# Antibody Fv changes against the rice IAA27 PB1 domain

Target, the PB1 domain of auxin-responsive protein IAA27 from Oryza sativa subsp. japonica: NMFAKVHMDGYKVGRKINLRAHRNYDSLRRVLTKMTHNFFCPADYSSTNKGEEDCAKSDEFIFLYEDFEGDRMLVGDVPWELFLASAKRLYIAKN

Starting Fv: VH: EVQLVESGGGVVQPGRSLRLSCAASGFTFSDFGMHWVRQAPGRGLEWVAVIRTNESNKHYVDSVKGRFTISRDNSKNTLYLQMNSLRAEDTAVYFCASQTLRAGIAMHYWGQGTLVTVSS VL: DIQMTQSPSSLSASVGDRVTITCRASQSVILRLNWYQQKPGKAPNLLIFAATMLESGVPSRFSGSGSGTEFTLTISSLQPEDFAAYYCLQSQSSPYTFGQGTRLEIK

Backbone model:
């Protein structure tokens, strides 16, 4: 379980994260937040200057994982070691 | 507030069938795995079955395999247990229970149960 | 299947006592161990999840410890409302299995 696929809610495209490259939930959440921002806030966003409030904010999304039994759970609710041993897939879902 | 309300329990003869229902409210039913747990009079808890959000992801305790079918109808927020070929040892109070995202590895919300009595 | 062996089967204790209930798993459940309280005529109520995590609204006198195959529920100062049955549950793999339960009587 070195790599987990990250699904964005309602989209086909996902990216992989090396879970063992992270020491804790804070580190993982920073990467997931950055992925959320990069996906919903394209590089040319500022040139339109018409919907700067349209850019995704970190509190509009929640992070979930699916374990090998198929159960979906919030990232951060269990000890990090249990999360590492059990996470099959990650999701970035709209709150 | 979350509510789970079981129905369909009763007294039946061995070999007969019974269908239990569990009506759910106060949460997004389709987002969570659902369980049946039973408790024979004066006895401990026994996990019976689970159905997950992927509805083909079902599991049963060995003693009910081939006789019981767990199912769900997400449009009606309802969990079912079809119990065929009932035996005296199936006599129990049947609880439905739901997972949550916060404690998704544990059954968090529970109904108050419905009694099934299998006797001649 | 993973068997859960819970001890003791019954226990009598006084208000203020420290009470310990143990569950042993026939194979490792890592931290996927939950504790439930059940009062007569009622549905079970979640106390502890992930072996050590206290559920919201549960008094701090309850605590869980252990990992792998051996787990303990502790009540640090027993109260009259703690009269109940207690069950561990493993949720590492289906079929999920409960310990056989512990009846706690307060005298």
């Amino acid at each position: 379980n070195m790599f987990a696929k990250v699904h964005m809610d309602g989209y086909k495209v996902g990216r992989k994260i090396n879970l063992r490259a992270h020491r804790n939930y804070d580190s993982l959440r920073r990467v997931l937040t950055k992925m959320t921002h990069n996906f919903f806030c394209p590089a040319d966003y500022s040139s339109t200057n018409k919907g700067e409030e349209d850019c995704a904010k970190s509190d509009e999304f929640i992070f979930l994982y699916e374990d090998f039994e198929g159960d979906r759970m919030l990232v951060g609710d269990v000890p990090w070691e249990l999360f590492l041993a059990s996470a099959k897939r990650l999701y970035i879902a709209k709150n | 507030e979350v509510q789970l309300v079981e129905s369909g329990g009763g007294v039946v003869q061995p070999g007969r069938s019974l269908r239990l229902s569990c009506a759910a409210s106060g949460f997004t039913f389709s987002d969570f795995g659902m369980h049946w747990v039973r408790q024979a009079p004066g006895r401990g808890l026994e996990w019976v079955a689970v159905i997950r959000t992927n509805e083909s992801n079902k599991h049963y305790v060995d003693s009910v395999k081939g006789r019981f079918t767990i199912s769900r109808d997400n449009s009606k927020n309802t969990l079912y247990l079809q119990m065929n070929s009932l035996r005296a040892e199936d006599t129990a109070v049947y609880f439905c229970a739901s997972q949550t995202l916060r404690a998704g590895i544990a059954m968090h919300y529970w109904g108050q149960g419905t009694l099934v009595t299998v006797s001649s | 299947d993973i068997q859960m062996t819970q001890s003791p089967s019954s226990l009598s204790a006084s208000v203020g006592d420290r009470v310990t209930i143990t569950c042993r798993a026939s194979q490792s459940v890592i931290l996927r161990l939950n504790w439930y309280q059940q009062k007569p005529g009622k549905a079970p109520n979640l106390l502890i999840f992930a072996a050590t995590m206290l559920e919201s609204g549960v008094p701090s006198r309850f605590s869980g410890s252990g990992s792998g195959t051996e787990f303990t529920l502790t009540i640090s100062s027993l109260q009259p409302e703690d009269f109940a049955a207690y069950y561990c549950l493993q949720s590492q793999s289906s079929p999920y299995t409960f310990g056989q339960g512990t009846r706690l009587e307060i005298k």

Binder residues carry H: or L: for the heavy or light chain, and unprefixed residues belong to the target. Numbering is sequential along each chain, with no antibody scheme.

The site comprises an acidic stretch (Asp67, Glu69, Asp71), a strand bearing Met73 and Leu74, a loop from Asp77 to Pro79, and a helix carrying Leu82 and Ser86. Initially H:Arg52, H:Asn57, H:Gln99 and L:Arg32 meet the acidic stretch. H:Leu101 lies against the strand, H:Arg102 pairs with Asp77, and L:Leu31 rests on Pro79 and Leu82.

All structures and outcomes here are computed, and none has been checked by experiment. Each mutant is made from and compared with the baseline, the best design so far.

## H:p.Leu101Asp

With H:p.Leu101Asp, predicted affinity falls sharply. This CDR-H3 leucine nestles against Leu64 and Leu74 while its backbone hydrogen-bonds to that of Leu74. The mutant cannot be placed reliably, so its contacts are unknown, but a carboxylate is probably costly to bury on this nonpolar patch.

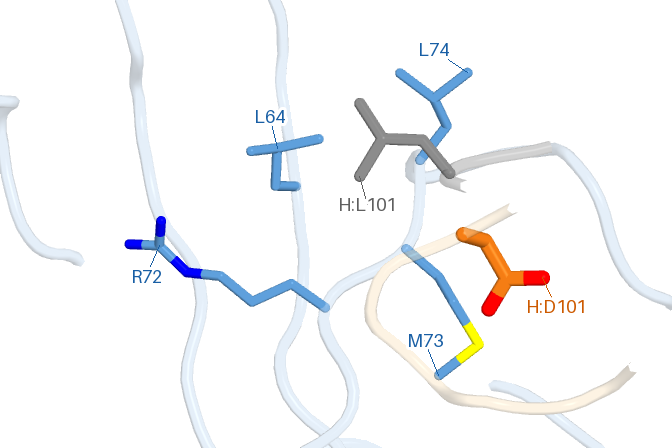
H:p.Leu101Asp laid onto the baseline pose, with the old side chain gray, the new one orange, and target Leu64, Arg72, Met73 and Leu74 blue. These views use one predicted model apiece and draw its polar contacts as dashes; the discussion ignores those that don't recur across predictions.

## H:p.Arg52Asn and L:p.Arg32Ala

Combining H:p.Arg52Asn with L:p.Arg32Ala makes the modelled interaction much weaker. In the baseline, H:Arg52 of CDR-H2 forms salt bridges with Glu69 and Asp71, while L:Arg32 of CDR-L1 pairs with Asp67, touches Leu82 and hydrogen-bonds to Ser86. No dependable pose emerges without them. Losing positive charge opposite the acids is a likely cause, though the two changes cannot be separated here.

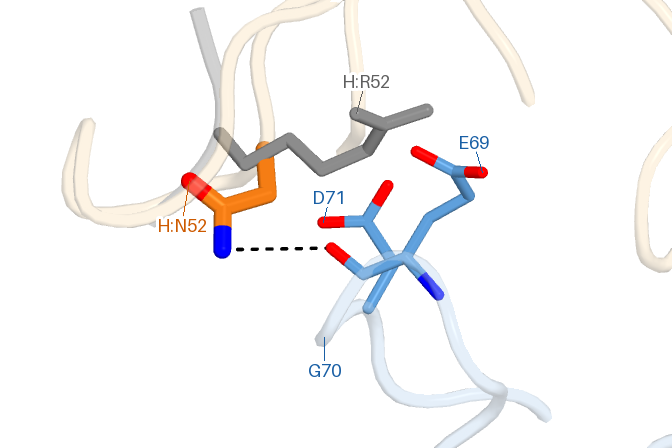
H:p.Arg52Asn beside target Glu69, Gly70 and Asp71.

## H:p.Leu101Ser

The H:p.Leu101Ser mutant scores below the baseline. Serine keeps the backbone hydrogen bond and some contact with Leu74 but no longer reaches Leu64. This suggests that nonpolar bulk here adds something beyond the backbone pairing.

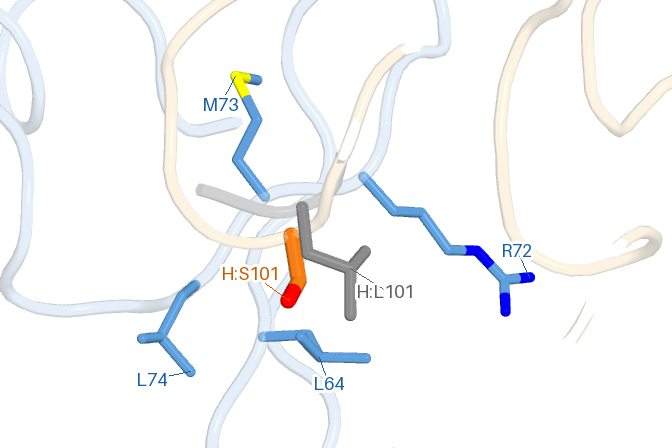
H:p.Leu101Ser with target Leu64, Met73 and Leu74.

## H:p.Arg52Ser and H:p.Leu101Tyr

Together, H:p.Arg52Ser and H:p.Leu101Tyr are predicted to diminish binding greatly. The complex is too uncertain to read contacts from. Serine cannot reproduce the arginine's salt bridges to Glu69 and Asp71, and tyrosine may crowd the leucine's place by Leu64 and Leu74. Either or both could be responsible.

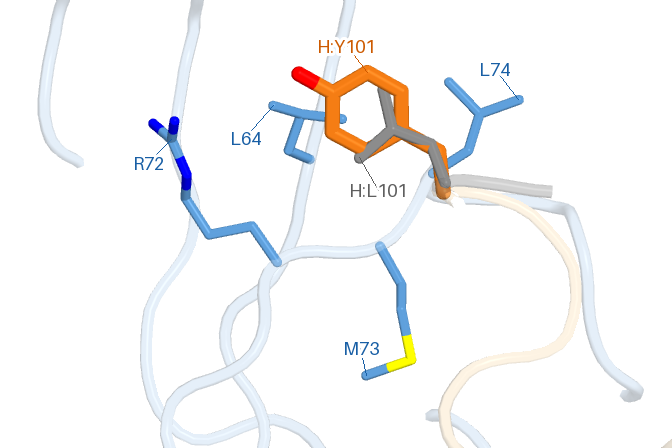
H:p.Leu101Tyr near target Leu64, Met73 and Leu74.

## H:p.Leu101Ile and L:p.Ser94Asn

With H:p.Leu101Ile and L:p.Ser94Asn, predicted affinity rises, and both changes enter the baseline. Isoleucine retains the leucine's contacts, backbone bond included, and adds Met73. In CDR-L3, L:Asn94 grazes Glu69, where serine had no consistent partner. A better fit of the β-branched isoleucine along the strand is plausible, but this mutant alone cannot assign the credit.

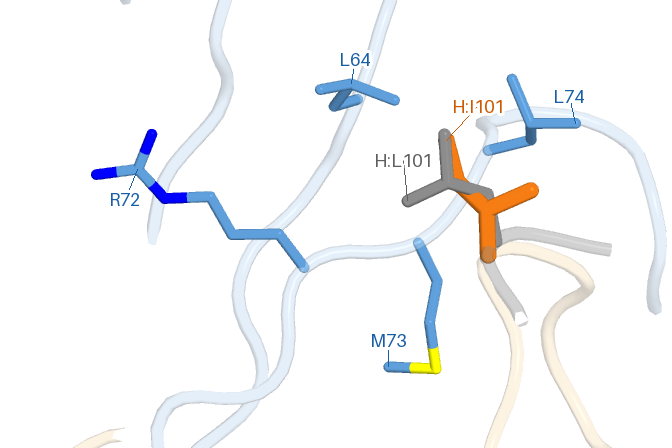
H:p.Leu101Ile with target Leu64, Met73 and Leu74.

## H:p.Gly33Arg and H:p.Ile101Phe

The mutant carrying H:p.Gly33Arg and H:p.Ile101Phe scores far below the baseline. H:Gly33 in CDR-H1 only brushes Asp71, and H:Ile101 sits against Leu64, Met73 and Leu74. Their replacements yield no trustworthy pose. Although arginine complements the nearby acids in charge, both changes add bulk, and there may be too little room for one or both.

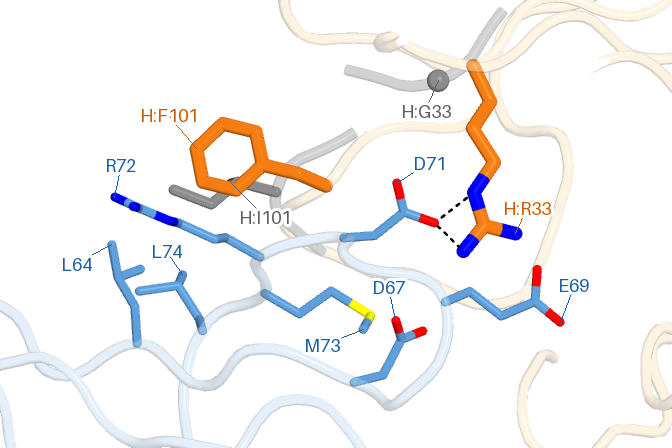
H:p.Gly33Arg and H:p.Ile101Phe with target residues including Leu64, Glu69, Asp71, Met73 and Leu74.

## L:p.Phe49Ile

After the framework change L:p.Phe49Ile, the modelled interaction gets weaker. Phenylalanine lightly touches Asp77 and Val78, whereas isoleucine makes no lasting contact. L:Met53 picks up both residues, apparently without making up the loss. The ring may help shape the surface facing this loop more than its faint contacts imply.

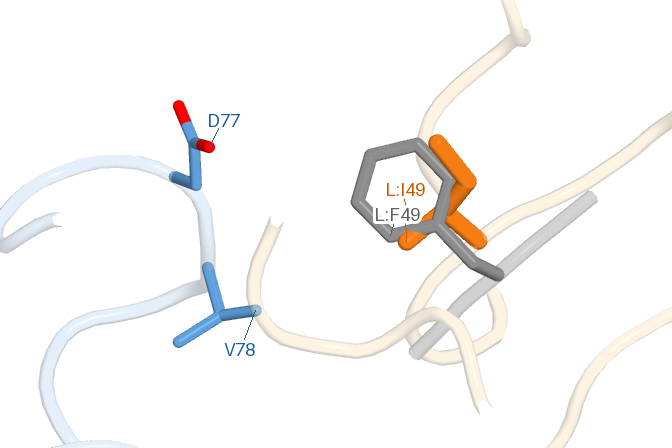
L:p.Phe49Ile opposite target Asp77 and Val78.

## H:p.Gln99Lys

H:p.Gln99Lys is predicted to boost binding and is carried forward. The CDR-H3 glutamine offers a hydrogen bond to Asp71. Lysine lies against that residue and forms salt bridges with both it and Glu69, so added charge complementarity is the likely benefit.

Other contacts shift too. H:Arg52 gains a hydrogen bond to the Glu69 backbone, H:Ile105 meets Met73, and L:Arg32 meets Phe68. Hydrogen bonds from H:Asn57 to Glu69 and from L:Arg32 to Ser86 are lost.

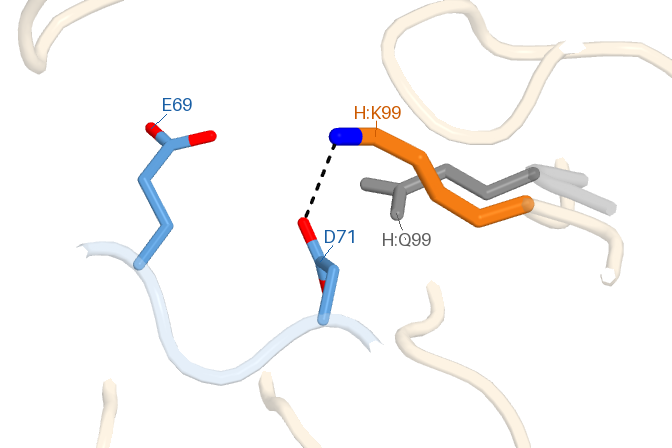
H:p.Gln99Lys beside target Glu69 and Asp71.

## L:p.Met53Gly

L:p.Met53Gly makes predicted affinity fall. The CDR-L2 methionine leans on Pro79, and glycine has no side chain to do so. The contact between H:Ile105 and Met73 also disappears, so the cost may reflect lost nonpolar packing at either place.

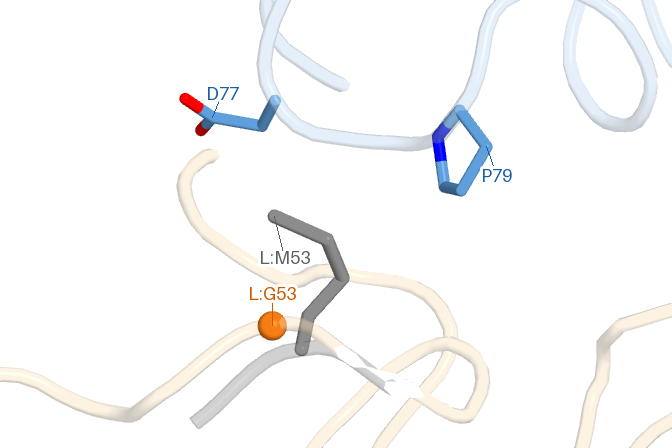
L:p.Met53Gly near target Asp77 and Pro79.

## L:p.Tyr96Thr

With L:p.Tyr96Thr, the modelled interaction gets much weaker. The CDR-L3 tyrosine lies against Glu69 and hydrogen-bonds to it, while the shorter threonine has no stable target contact. Glu69 also loses its salt bridge with H:Lys99 and its backbone bond with H:Arg52, and H:Ile105 leaves Met73, although L:Arg32 regains Ser86. The tyrosine probably helps hold Glu69 where the heavy chain can engage it.

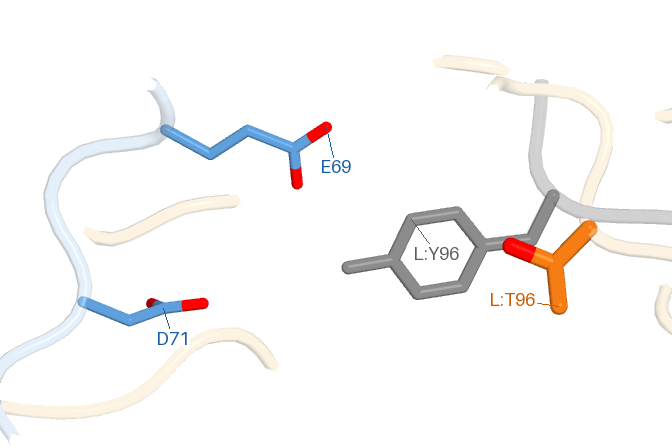
L:p.Tyr96Thr with target Glu69 and Asp71.

## H:p.Arg52Asn and H:p.Arg102Phe

Pairing H:p.Arg52Asn with H:p.Arg102Phe is predicted to diminish binding severely. H:Asn52 keeps none of the arginine's contacts with Glu69 and Asp71, and H:Asn57 loses its bond to the Glu69 backbone. In CDR-H3, H:Phe102 touches Leu74 just as the arginine does. The visible losses point toward H:Arg52, though it is never changed alone and both changes remove positive charge.

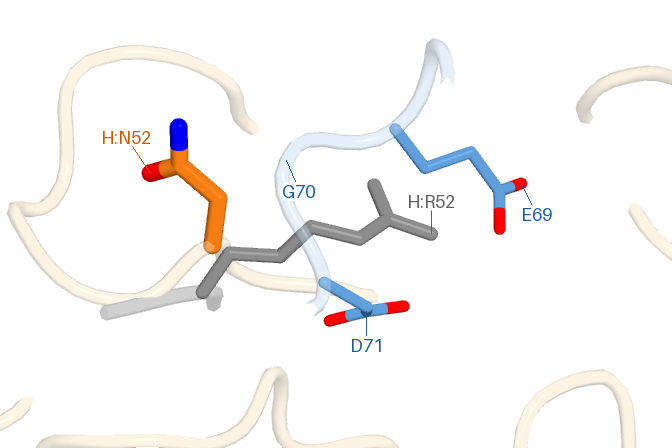
H:p.Arg52Asn facing target Glu69, Gly70 and Asp71.

## L:p.Arg32Phe

L:p.Arg32Phe scores below the baseline. The ring keeps contact with Leu82 and adds Ser86, but gives up Phe68 and the salt bridges to Asp67 and Glu69. Elsewhere, the H:Gly33 backbone bonds to Asp71, H:Arg102 pairs with Asp77, and H:Ile105 loses Met73. Arginine seems to suit this boundary between acids and helix because it supplies both a charged tip and a nonpolar stem.

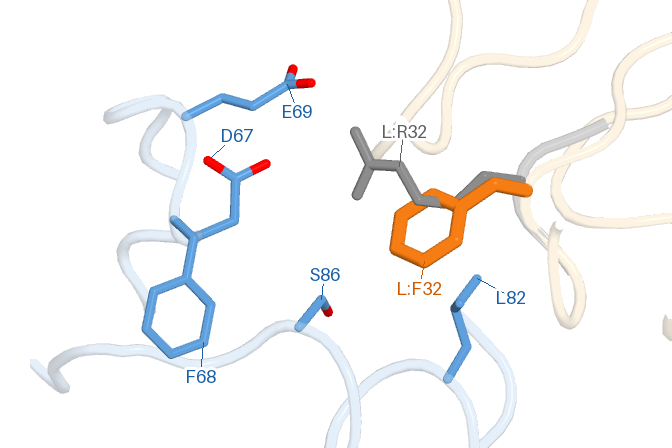
L:p.Arg32Phe among target Asp67, Phe68, Glu69, Leu82 and Ser86.

## H:p.Ile105Pro

With H:p.Ile105Pro, the modelled interaction gets stronger, and the mutant becomes the baseline. This CDR-H3 position trades contact with Met73 for Leu82, while H:Arg52 and H:Asn57 lose their hydrogen bonds to the Glu69 backbone. These contacts do not readily explain the gain. Proline restricts the backbone and may favor a loop shape that fits the site.

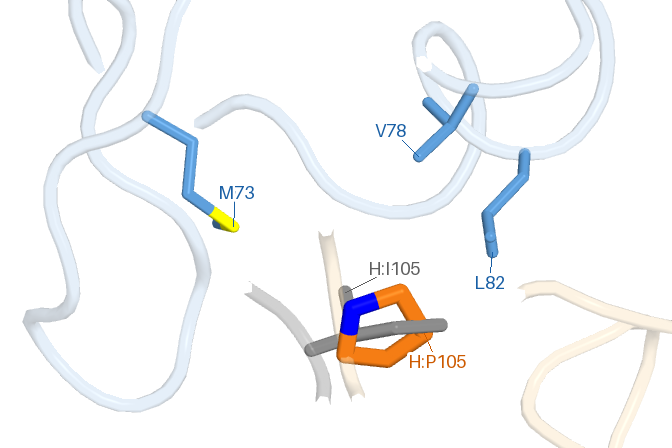
H:p.Ile105Pro with target Met73, Val78 and Leu82.

## H:p.Thr100Ser and L:p.Met53Gly

H:p.Thr100Ser with L:p.Met53Gly leaves predicted affinity about level, and neither change is kept. In CDR-H3, serine skims Arg72 and Met73, where threonine skims only Met73. Glycine again gives up Pro79, this time with no evident net cost. The serine may compensate, or the methionine may matter less once H:Pro105 is present.

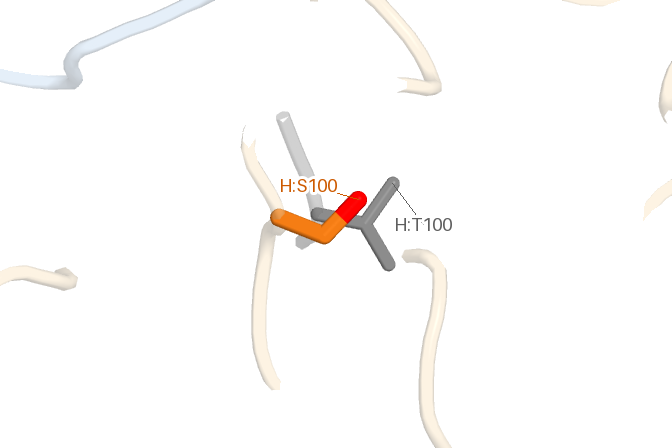
H:p.Thr100Ser, with no target residue near enough to be drawn.

## L:p.Asn94Ser

The reversion L:p.Asn94Ser scores about the same as the baseline, which retains asparagine. Either residue makes only glancing contact with Glu69. This suggests that the earlier paired gain comes mainly from H:p.Leu101Ile, although the surrounding design has since changed.

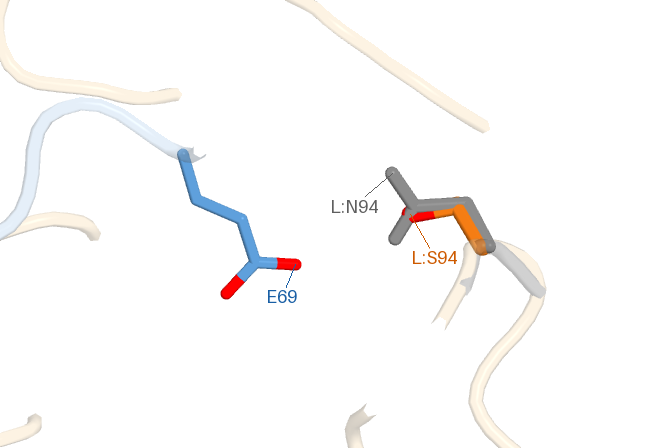
L:p.Asn94Ser near target Glu69.

## The final design

Best design overall: VH: EVQLVESGGGVVQPGRSLRLSCAASGFTFSDFGMHWVRQAPGRGLEWVAVIRTNESNKHYVDSVKGRFTISRDNSKNTLYLQMNSLRAEDTAVYFCASKTIRAGPAMHYWGQGTLVTVSS VL: DIQMTQSPSSLSASVGDRVTITCRASQSVILRLNWYQQKPGKAPNLLIFAATMLESGVPSRFSGSGSGTEFTLTISSLQPEDFAAYYCLQSQSNPYTFGQGTRLEIK

It carries H:p.Gln99Lys, H:p.Leu101Ile, H:p.Ile105Pro and L:p.Ser94Asn. Its predicted affinity is far above that of the starting Fv, and its interface is modelled with moderate confidence.

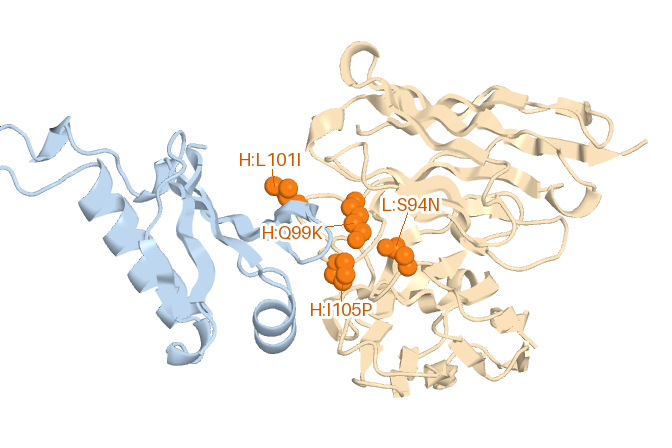
The whole final complex, with the target pale blue, the binder pale orange, and side chains that differ from the start as orange spheres.

## What this target wants from a binder

The predictions favor long, positively charged side chains around Asp67, Glu69 and Asp71, supplied by H:Arg52, H:Lys99 and L:Arg32, with L:Tyr96 reaching in to hydrogen-bond to Glu69. Along the strand they favor a medium-sized aliphatic residue, H:Ile101, whose backbone pairs with Leu74. H:Pro105 is preferred to isoleucine beside Leu82, and aromatic L:Phe49 to isoleucine beside Asp77 and Val78. L:Leu31, L:Ala50 and L:Met53 complete the nonpolar cover over Val78, Pro79 and Leu82, and H:Arg102 pairs with Asp77.

The predictions argue against removing the positive charges facing the acidic stretch, shortening L:Tyr96, or putting an acidic or small polar residue at H:101. Aromatics at H:101 and arginine at H:33 also look risky, though they appear only in paired changes. Glycine at L:53 is unfavorable alone but tolerated in another context, and L:94 accepts serine or asparagine about equally.